# Editing a minibinder against a Paenibacillus antibiotic biosynthesis monooxygenase

Target, the monooxygenase or possibly one domain of it: MPIRDKRDELAEILLEAAALLRDNKDCELYIVNVSDSDPNAVWVTELWSSQDAHAASLEGADTSELLKRGRPLIAGAEPLKLKPLGGKGF

Starting binder, 88 residues: MNPDDKPLGTMKFRASPNGGSGGSKKSSAALAAALAALLFWAALWLWDERKKKKDKNDDEDDKLERFYEKLAEFMSDEAFESFMRALA

Predicted starting complex, target first:
């Protein structure tokens, strides 16, 4: 498959993750983005109500088998940590 | 990041050109991707908290090392090296 089709497949998977988070009141934003300037990448922007809420969302699941299944889907992950200074929409 | 601030971040995921689970059912892959994203943000949060604390706790060090070991199982060696470089 072309790289753009693999990027779109990953984006669809991440949009399903966003749907699973729809009822989680502690996840305030979960936005899946693509860019023409980097066609093999998908960007996820997240805003959580607190660090404790974010950390707690990771507890209580048996993640080892799911992690093994997820490993071949993602070739790399690069974080960009942001401090929101303000604005509209959140 | 300040501990009292709402965490905001952007993660760039590069799609694998030879994704091994391309033929798998969509719901299983979605759960794996969601858990990977959540685990990744927890690692960033824990790492940032430790950098801000001058007096590290041994229990916190053990938890962080165990968490990175889980991330290493999740990622290919190239992806993990890229992730660790971004944290430096």
């Amino acid at each position: 498959m072309p790289i753009r089709d693999k990027r779109d497949e990953l984006a669809e998977i991440l949009l399903e993750a966003a749907a699973l988070l729809r009822d989680n009141k502690d996840c305030e934003l979960y936005i899946v983005n693509v860019s023409d300037s980097d066609p093999n990448a998908v960007w996820v922007t997240e805003l959580w109500s607190s660090q404790d809420a974010h950390a707690a969302s990771l507890e209580g699941a048996d993640t080892s088998e799911l992690l093994k299944r997820g490993r071949p889907l993602i070739a790399g992950a690069e974080p960009l940590k942001l401090k929101p200074l303000g604005g509209k929409g959140f | 990041m300040n501990p009292d601030d709402k965490p905001l971040g952007t993660m760039k995921f590069r799609a694998s050109p030879n994704g091994g689970s391309g033929g798998s059912k969509k719901s299983s892959a979605a759960l794996a991707a969601a858990l990977a994203a959540l685990l990744f943000w927890a690692a960033l949060w824990l790492w940032d908290e430790r950098k801000k604390k001058k007096d590290k706790n041994d229990d916190e060090d053990d938890k962080l090392e165990r968490f990175y070991e889980k991330l290493a199982e999740f990622m290919s060696d190239e992806a993990f090296e890229s992730f660790m470089r971004a944290l430096a």

All structures and binding effects here were computed by a model, not measured.

## Round 1: L39I

The binder's L39, in helix 1, had no assignable contacts because the model could not reliably place the starting design. L39I was predicted to make no real difference, and the start remained the running best. Placement was still uncertain, so this said little about the position.

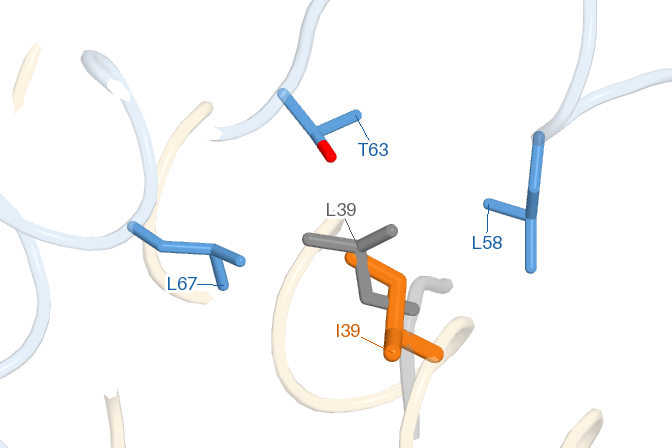
L39I near target L58, T63 and L67, with the old side chain gray, the new one orange and target residues blue. Only one of the repeated predictions is pictured each time, with dashes for its possible hydrogen bonds; the description keeps to bonds found in a majority of the models.

## Round 2: K12R/W41M/S76P

These edits fell in the binder's strand, helix 1 and a loop, none yet with known partners. Together they were predicted to boost binding and became the running best.

A defined complex emerged. Binder R12 formed salt bridges with target D38 and E78, lay against A41 and W43, and paired its backbone with E78. Binder M41 met target E46 and H54, while binder P76 only grazed the target. Arginine's broad charged tip may span the acids better than lysine's, though no edit was isolated.

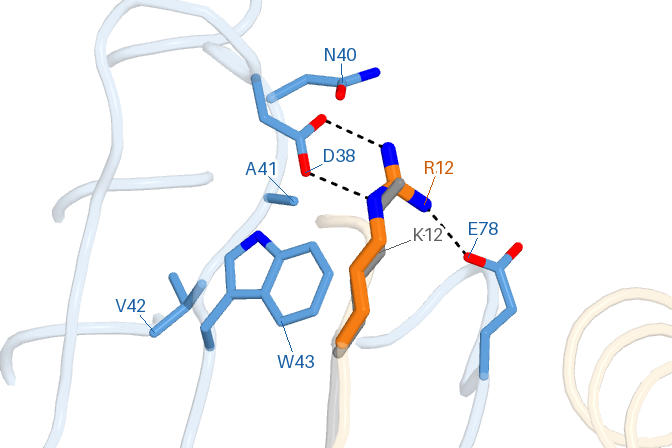
K12R among target D38, A41, W43 and E78.

## Round 3: P3G/G19L/S28E/L38R

Binder P3 and S28 had no lasting partners, and loop residue G19 made a backbone hydrogen bond to target K6. Binder L38, in helix 1, touched target L21, W48, H54 and L58. The edited design was more likely to bind, by the model, and was carried forward.

Binder R38 stayed against target W48, H54 and L58 while hydrogen-bonding to H54 and S57, which suits a greasy stem with a polar tip. Binder L19 added contacts with target E9, L10 and L73. Either could have contributed, whereas the other new residues made little or no contact.

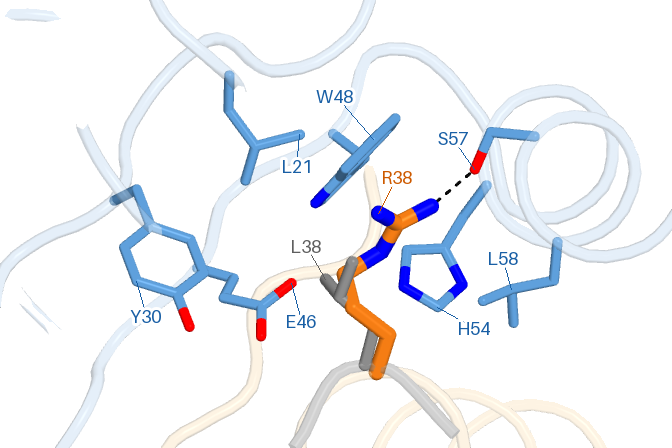
L38R beside target W48, H54, S57 and L58.

## Round 4: R14M/A15V/F74Y/L87E

On the binder's strand, R14 paired with the backbone of target A75 and G76 and formed a salt bridge with E78, while A15 touched target K6 and L10. Binder F74 rested on target S64, L67 and K68, and binder L87 hydrogen-bonded to target K81 through the backbone.

The set was expected to hurt and was dropped. The model could no longer settle on a complex. Losing the salt bridge or crowding the strand with valine might explain this, but the cause could not be separated.

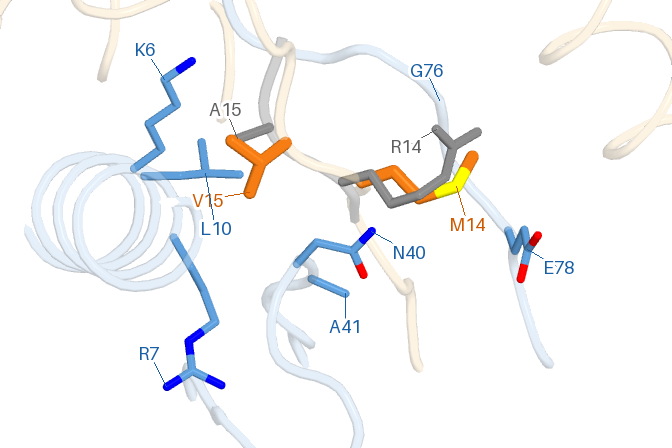
R14M/A15V near target K6, L10, G76 and E78.

## Round 5: A34L

Binder A34, in helix 1, sat against target A17. Leucine here was predicted to be advantageous and joined the running best.

It still touched only A17, and binder F74 lost target S64 and K68, so the contacts did not explain the gain. Leucine may simply cover more of this nonpolar helix face.

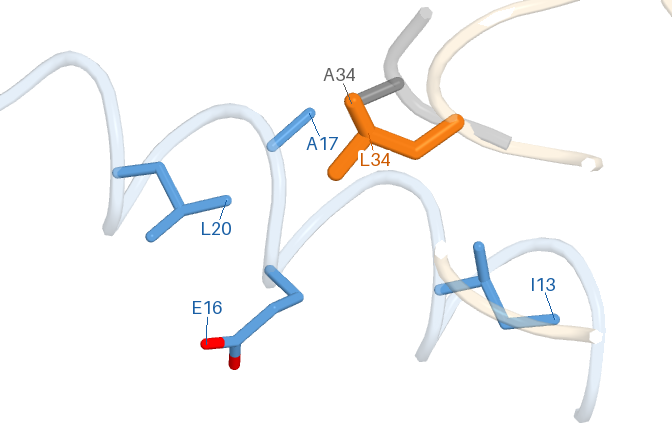
A34L facing target I13, E16, A17 and L20.

## Round 6: L19E/A33L/A86V

Binder L19 lay across target K6, E9, L10 and L73. Binder A33 touched target I13, and binder A86, in helix 3, touched target E78 and P79. The model predicted diminished binding, so the edits were not kept.

Binder E19 reached only target P72, binder L33 shifted to target L14, and binder V86 merely brushed target P79. A carboxylate probably fits poorly beside leucines and an acid, although the two enlarged alanines may also have disturbed the fit.

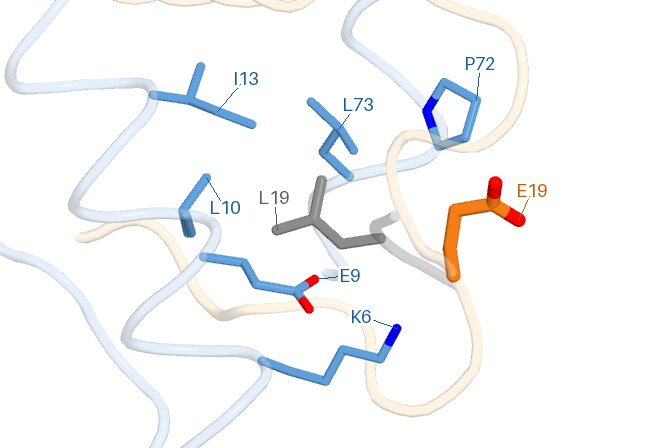
L19E near target K6, E9, L10, P72 and L73.

## Round 7: A79D

Binder A79, in helix 3, nestled against target A75 and shared a backbone hydrogen bond with it. Aspartate was predicted to be damaging, and alanine stayed.

The bond disappeared, and the new charge sat close to target E78. Repulsion and the loss of a close backbone approach were the likely costs.

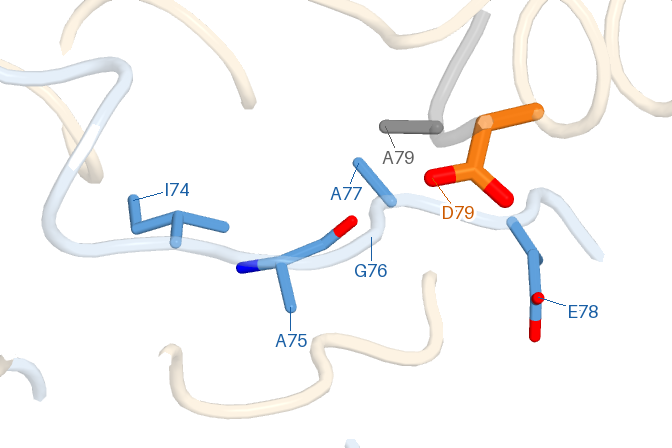
A79D beside target A75, G76 and E78.

## Round 8: D48E/F74Y

Binder D48, in helix 1, had no consistent partner, while F74, in helix 2, touched only target L67. With both edits the design was far more likely to bind, by the model, and became the running best.

Binder Y74 spread across target S64, L67 and K68, whereas binder E48 just skimmed target L82. Elsewhere, binder A30, L34 and L39 gained target E16, L21 and L58, respectively. A ring with a hydroxyl plausibly suits this partly polar patch, but F74Y was never tested alone and had also been in the losing set of round 4.

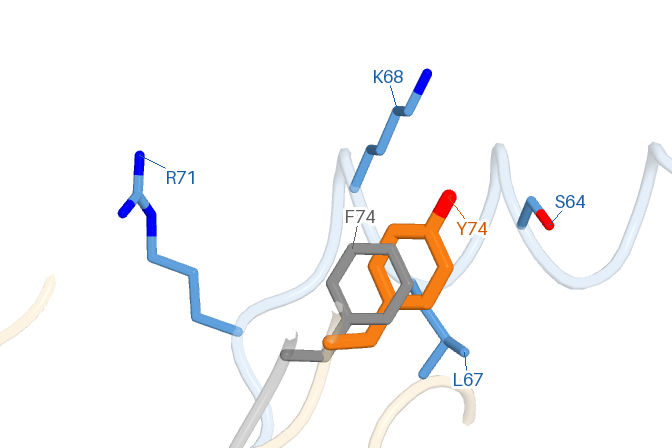
F74Y against target S64, L67, K68 and R71.

## Round 9: E78D

The binder's own E78, in helix 3, made only glancing contact with target A75. Shortening it was predicted to be tolerated, with no gain, so the running best stood. Aspartate was equally peripheral, which probably explained the indifference.

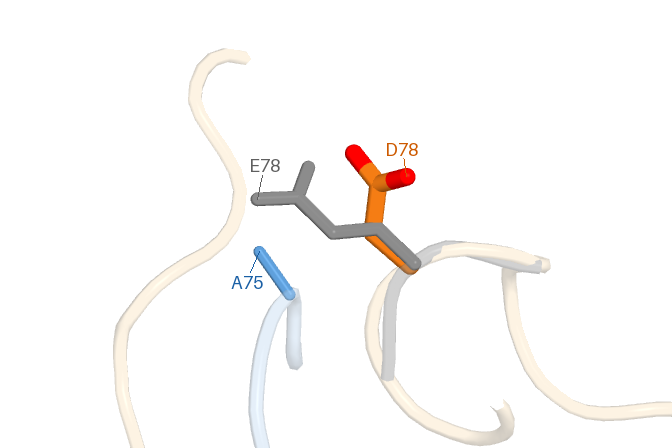
Binder E78D near target A75.

## Round 10: E28S/A36I/A37V

In the binder's helix 1, E28 grazed target R69 and G70, A36 touched target P72, and A37 brushed target Y30. These edits were expected to help and were adopted.

Binder I36 settled on target G70, and binder V37 lightly met target L14, Y30, V44 and E46. Binder S28 stayed marginal. Binder R14, A15 and S16 also gained hydrogen bonds to the target backbone, so the larger nonpolar side chains may have filled space and seated the strand better.

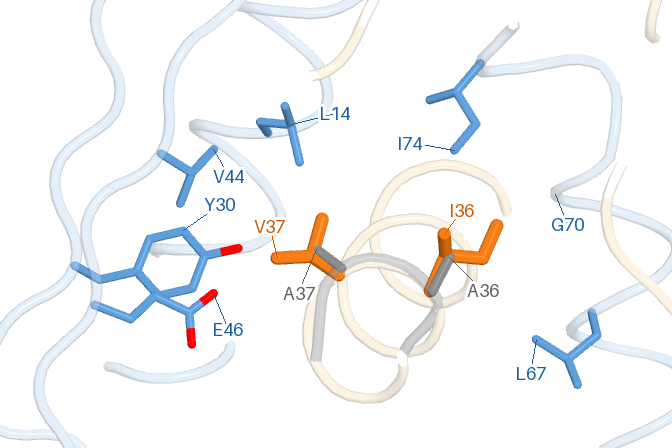
A36I/A37V near target L14, Y30, V44, E46 and G70.

## Round 11: F13L

Binder F13, on the strand, paired its backbone with target V42 and pressed its ring against V44, I74 and A77. Predicted binding was essentially unchanged, and phenylalanine was retained. Leucine kept all those partners, suggesting that the pocket accepts nonpolar bulk without requiring a ring.

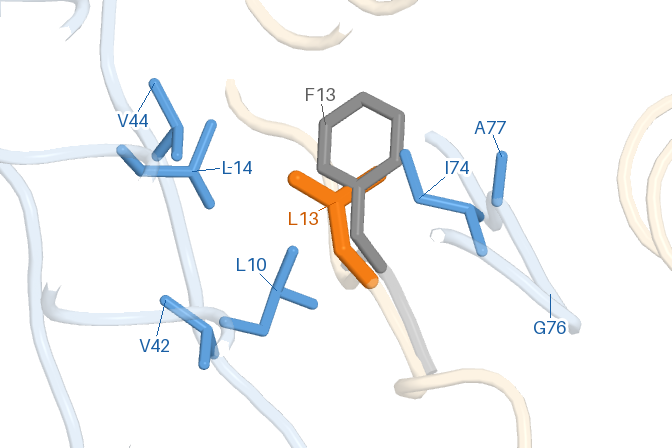
F13L among target V42, V44, I74 and A77.

## Round 12: P7V/G22A/E49D

Binder P7, just before the strand, made a backbone hydrogen bond with target W48 and lay against W48, S50 and Q51. Binder G22 had no regular partner, and binder E49 skimmed target Q51. This variant was less likely to bind, by the model, and was set aside.

Binder V7 kept the bond but otherwise touched only target Q51, while the other two positions remained peripheral. Proline's ring may both fit this spot and stiffen the entry to the strand.

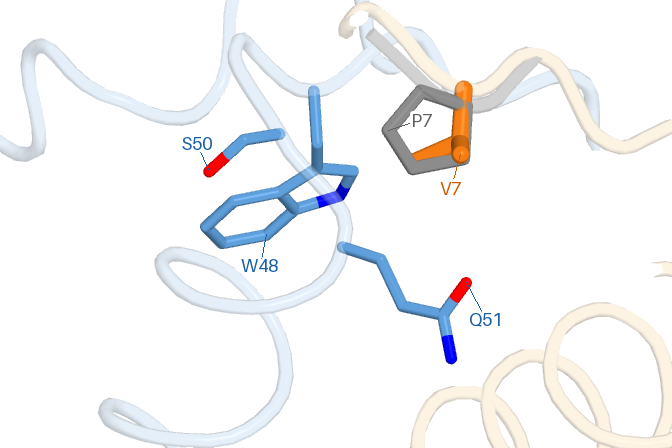
P7V beside target W48, S50 and Q51.

## Round 13: R12Y/A30V/E73D/A88K

Binder R12 bridged target D38 and E78, and binder A30 touched target E16. Binder E73 and A88 only brushed target R71 and K81, respectively. The combination was predicted to diminish binding sharply and was rejected.

Binder Y12 kept the backbone pairing and hydrogen-bonded to target D38, but the salt bridges were gone. Binder V30 reached target A17 and L20, while its binder neighbors A29 and L31 lost contacts. The other two edits stayed at the fringe. Lost charge pairing and a displaced helix were both plausible causes.

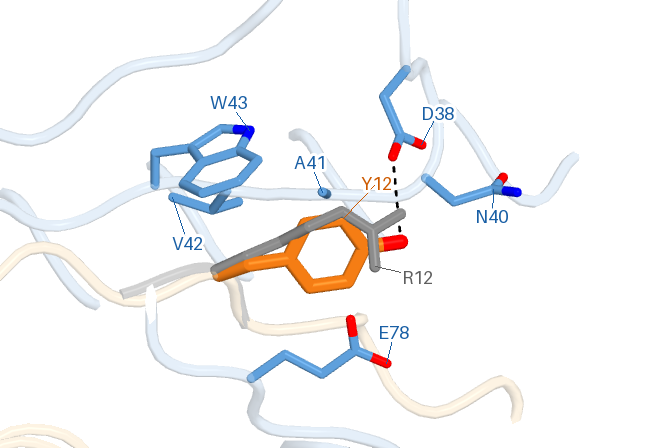
R12Y among target D38, A41, W43 and E78.

## Round 14: S24L/S28E/M75L

Binder S24, in a loop, had no stable partner. Binder S28 grazed target L66 and R69, and binder M75 rested on target L67. The model expected these edits to hurt, leaving the running best unchanged.

Binder L24 touched target R69, and binder E28 formed a salt bridge with it. However, binder L75 left target L67 for a backbone bond to R71, and binder L35, R38 and R66 each lost an interaction. Gains at the rim apparently did not offset those losses.

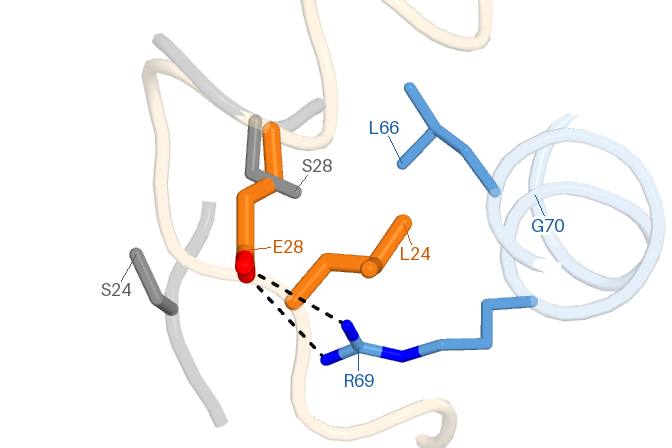
S24L/S28E near target L66, R69 and G70.

## Round 15: F13V/P76R/A79I

Binder F13 contacted target V44, I74 and A77, and binder P76 touched target R71. Binder A79 lay against target I74 and G76, with its backbone bonded to A75. The edits were predicted to be damaging and were discarded.

Binder V13 lost target V44 and A77, though it gained L10, so it may be too short where leucine sufficed. Binder R76 bonded to the backbone of target I74. Binder I79 lost its bond to target A75, as aspartate had, hinting that this position needs to stay small.

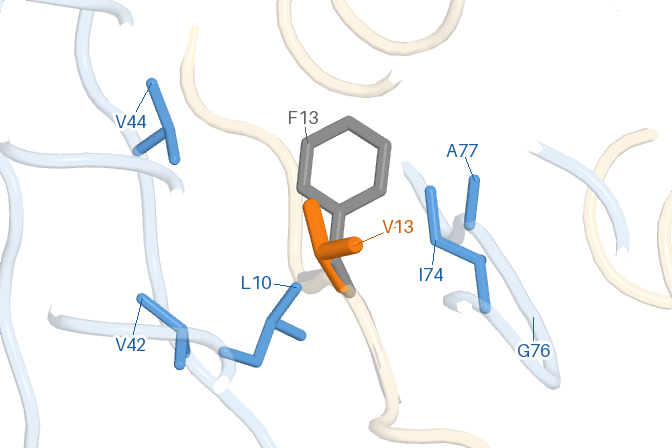
F13V near target L10, V44, I74 and A77.

## Round 16: R12M/Y74F/S82V/L87I

Binder R12 paired with target D38 and E78, and binder Y74 covered target S64, L67 and K68. In the binder's helix 3, S82 hydrogen-bonded to the backbone of target A77, and L87 met target P79 and K81. By the model, the result was much less likely to bind, and it was not kept.

Binder M12 lost the salt bridges, F74 lost target S64 and K68, and V82 lost steady contact altogether. Binder I87 behaved like leucine. Stripping polar groups from several sites probably added up.

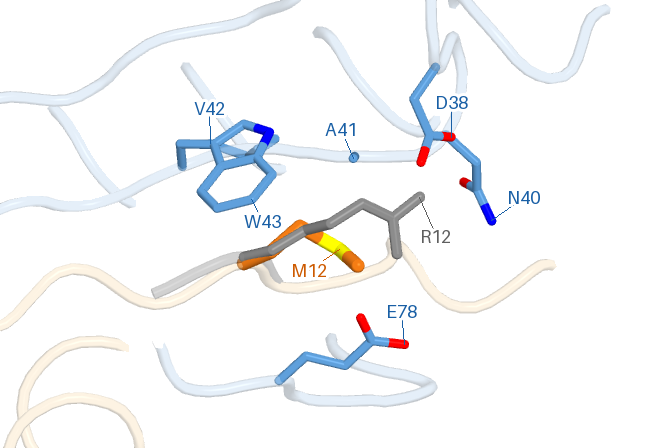
R12M among target D38, A41, W43 and E78.

## Round 17: R14K/A29I/L44F/F67A

Binder R14 held target A75, G76 and E78, while binder A29 touched target I13 and binder L44 touched target P79. Binder F67, in helix 2, lay across target A55, L58 and E59. A drop in binding was predicted, so the running best stayed.

Binder K14 kept the backbone pairing but not the salt bridge, and binder A67 no longer reached the target. Binder I29 and F44 added target L73 and K81, respectively, apparently too little to compensate.

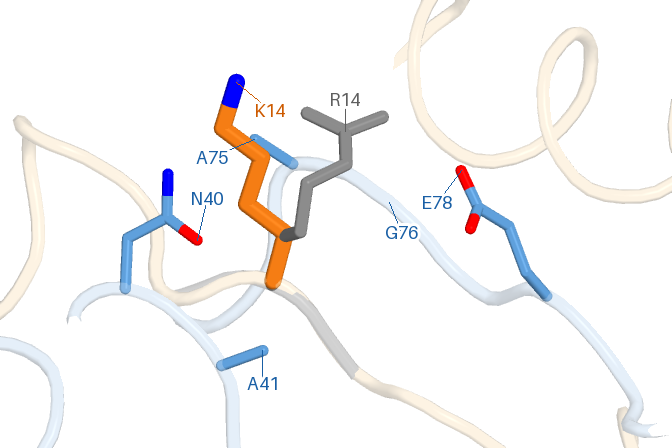
R14K beside target A75, G76 and E78.

## Round 18: T10I/A30F/R38L

Binder T10, on the strand, touched target W43 and L80 and hydrogen-bonded to T45. Binder A30 met target E16, and binder R38 hydrogen-bonded to target H54 and S57. These edits were expected to hurt badly and were dropped.

Binder I10 and L38 stayed in contact but lost those hydrogen bonds. Binder F30 spread over target I13, E16, A17 and L20, while binder W45 lost target Q51. Extra nonpolar contact seemingly could not replace the polar bonds, and bulk at position 30 may again have shifted the helix.

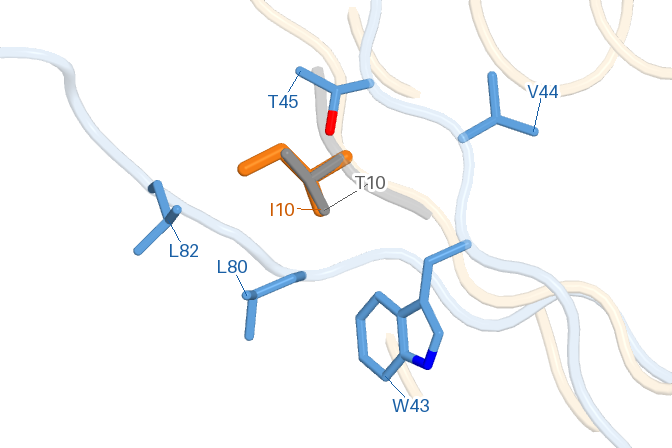
T10I near target W43, T45, L80 and L82.

## The overall best design

The design from round 10 was the overall best, with a confidently modelled interface and far better predicted binding than the start.

Final binder: MNGDDKPLGTMRFRASPNLGSGGSKKSSAALAALLIVRLFMAALWLWEERKKKKDKNDDEDDKLERFYEKLAEYMPDEAFESFMRALA

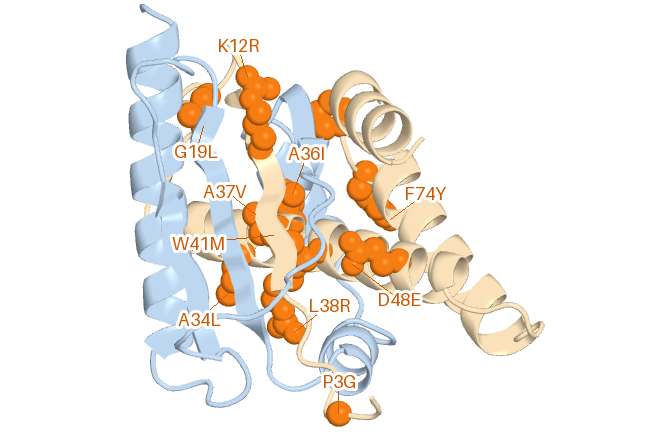
The whole final complex, with the target pale blue, the binder pale orange and side chains that differ from the start as orange spheres.

## What this target wants from a binder

The predictions favored a binder strand that pairs its backbone with target strands on both sides, around V42 to W48 and A75 to L80. On that strand, they favored arginine at 12 and 14 for the target's acids, threonine at 10 for target T45, and phenylalanine or leucine at 13. Proline at 7 and leucine at 19 suited the flanking loops.

On the binder's helices, the model preferred leucine at 34, arginine at 38 for target H54 and S57, and tyrosine at 74 across target S64, L67 and K68. Moderate nonpolar bulk at 36 and 37, phenylalanine at 67, serine at 82 and alanine at 30 and 79 also belonged to the favored pattern. Most of these preferences came from grouped edits, and only those at 13, 34 and 79 had support from an edit made alone.

The predictions argued against an acid at binder position 79 near target E78, against enlarging the close-fitting alanines at 30 and 79, and against trading salt bridges or hydrogen bonds for more nonpolar contact.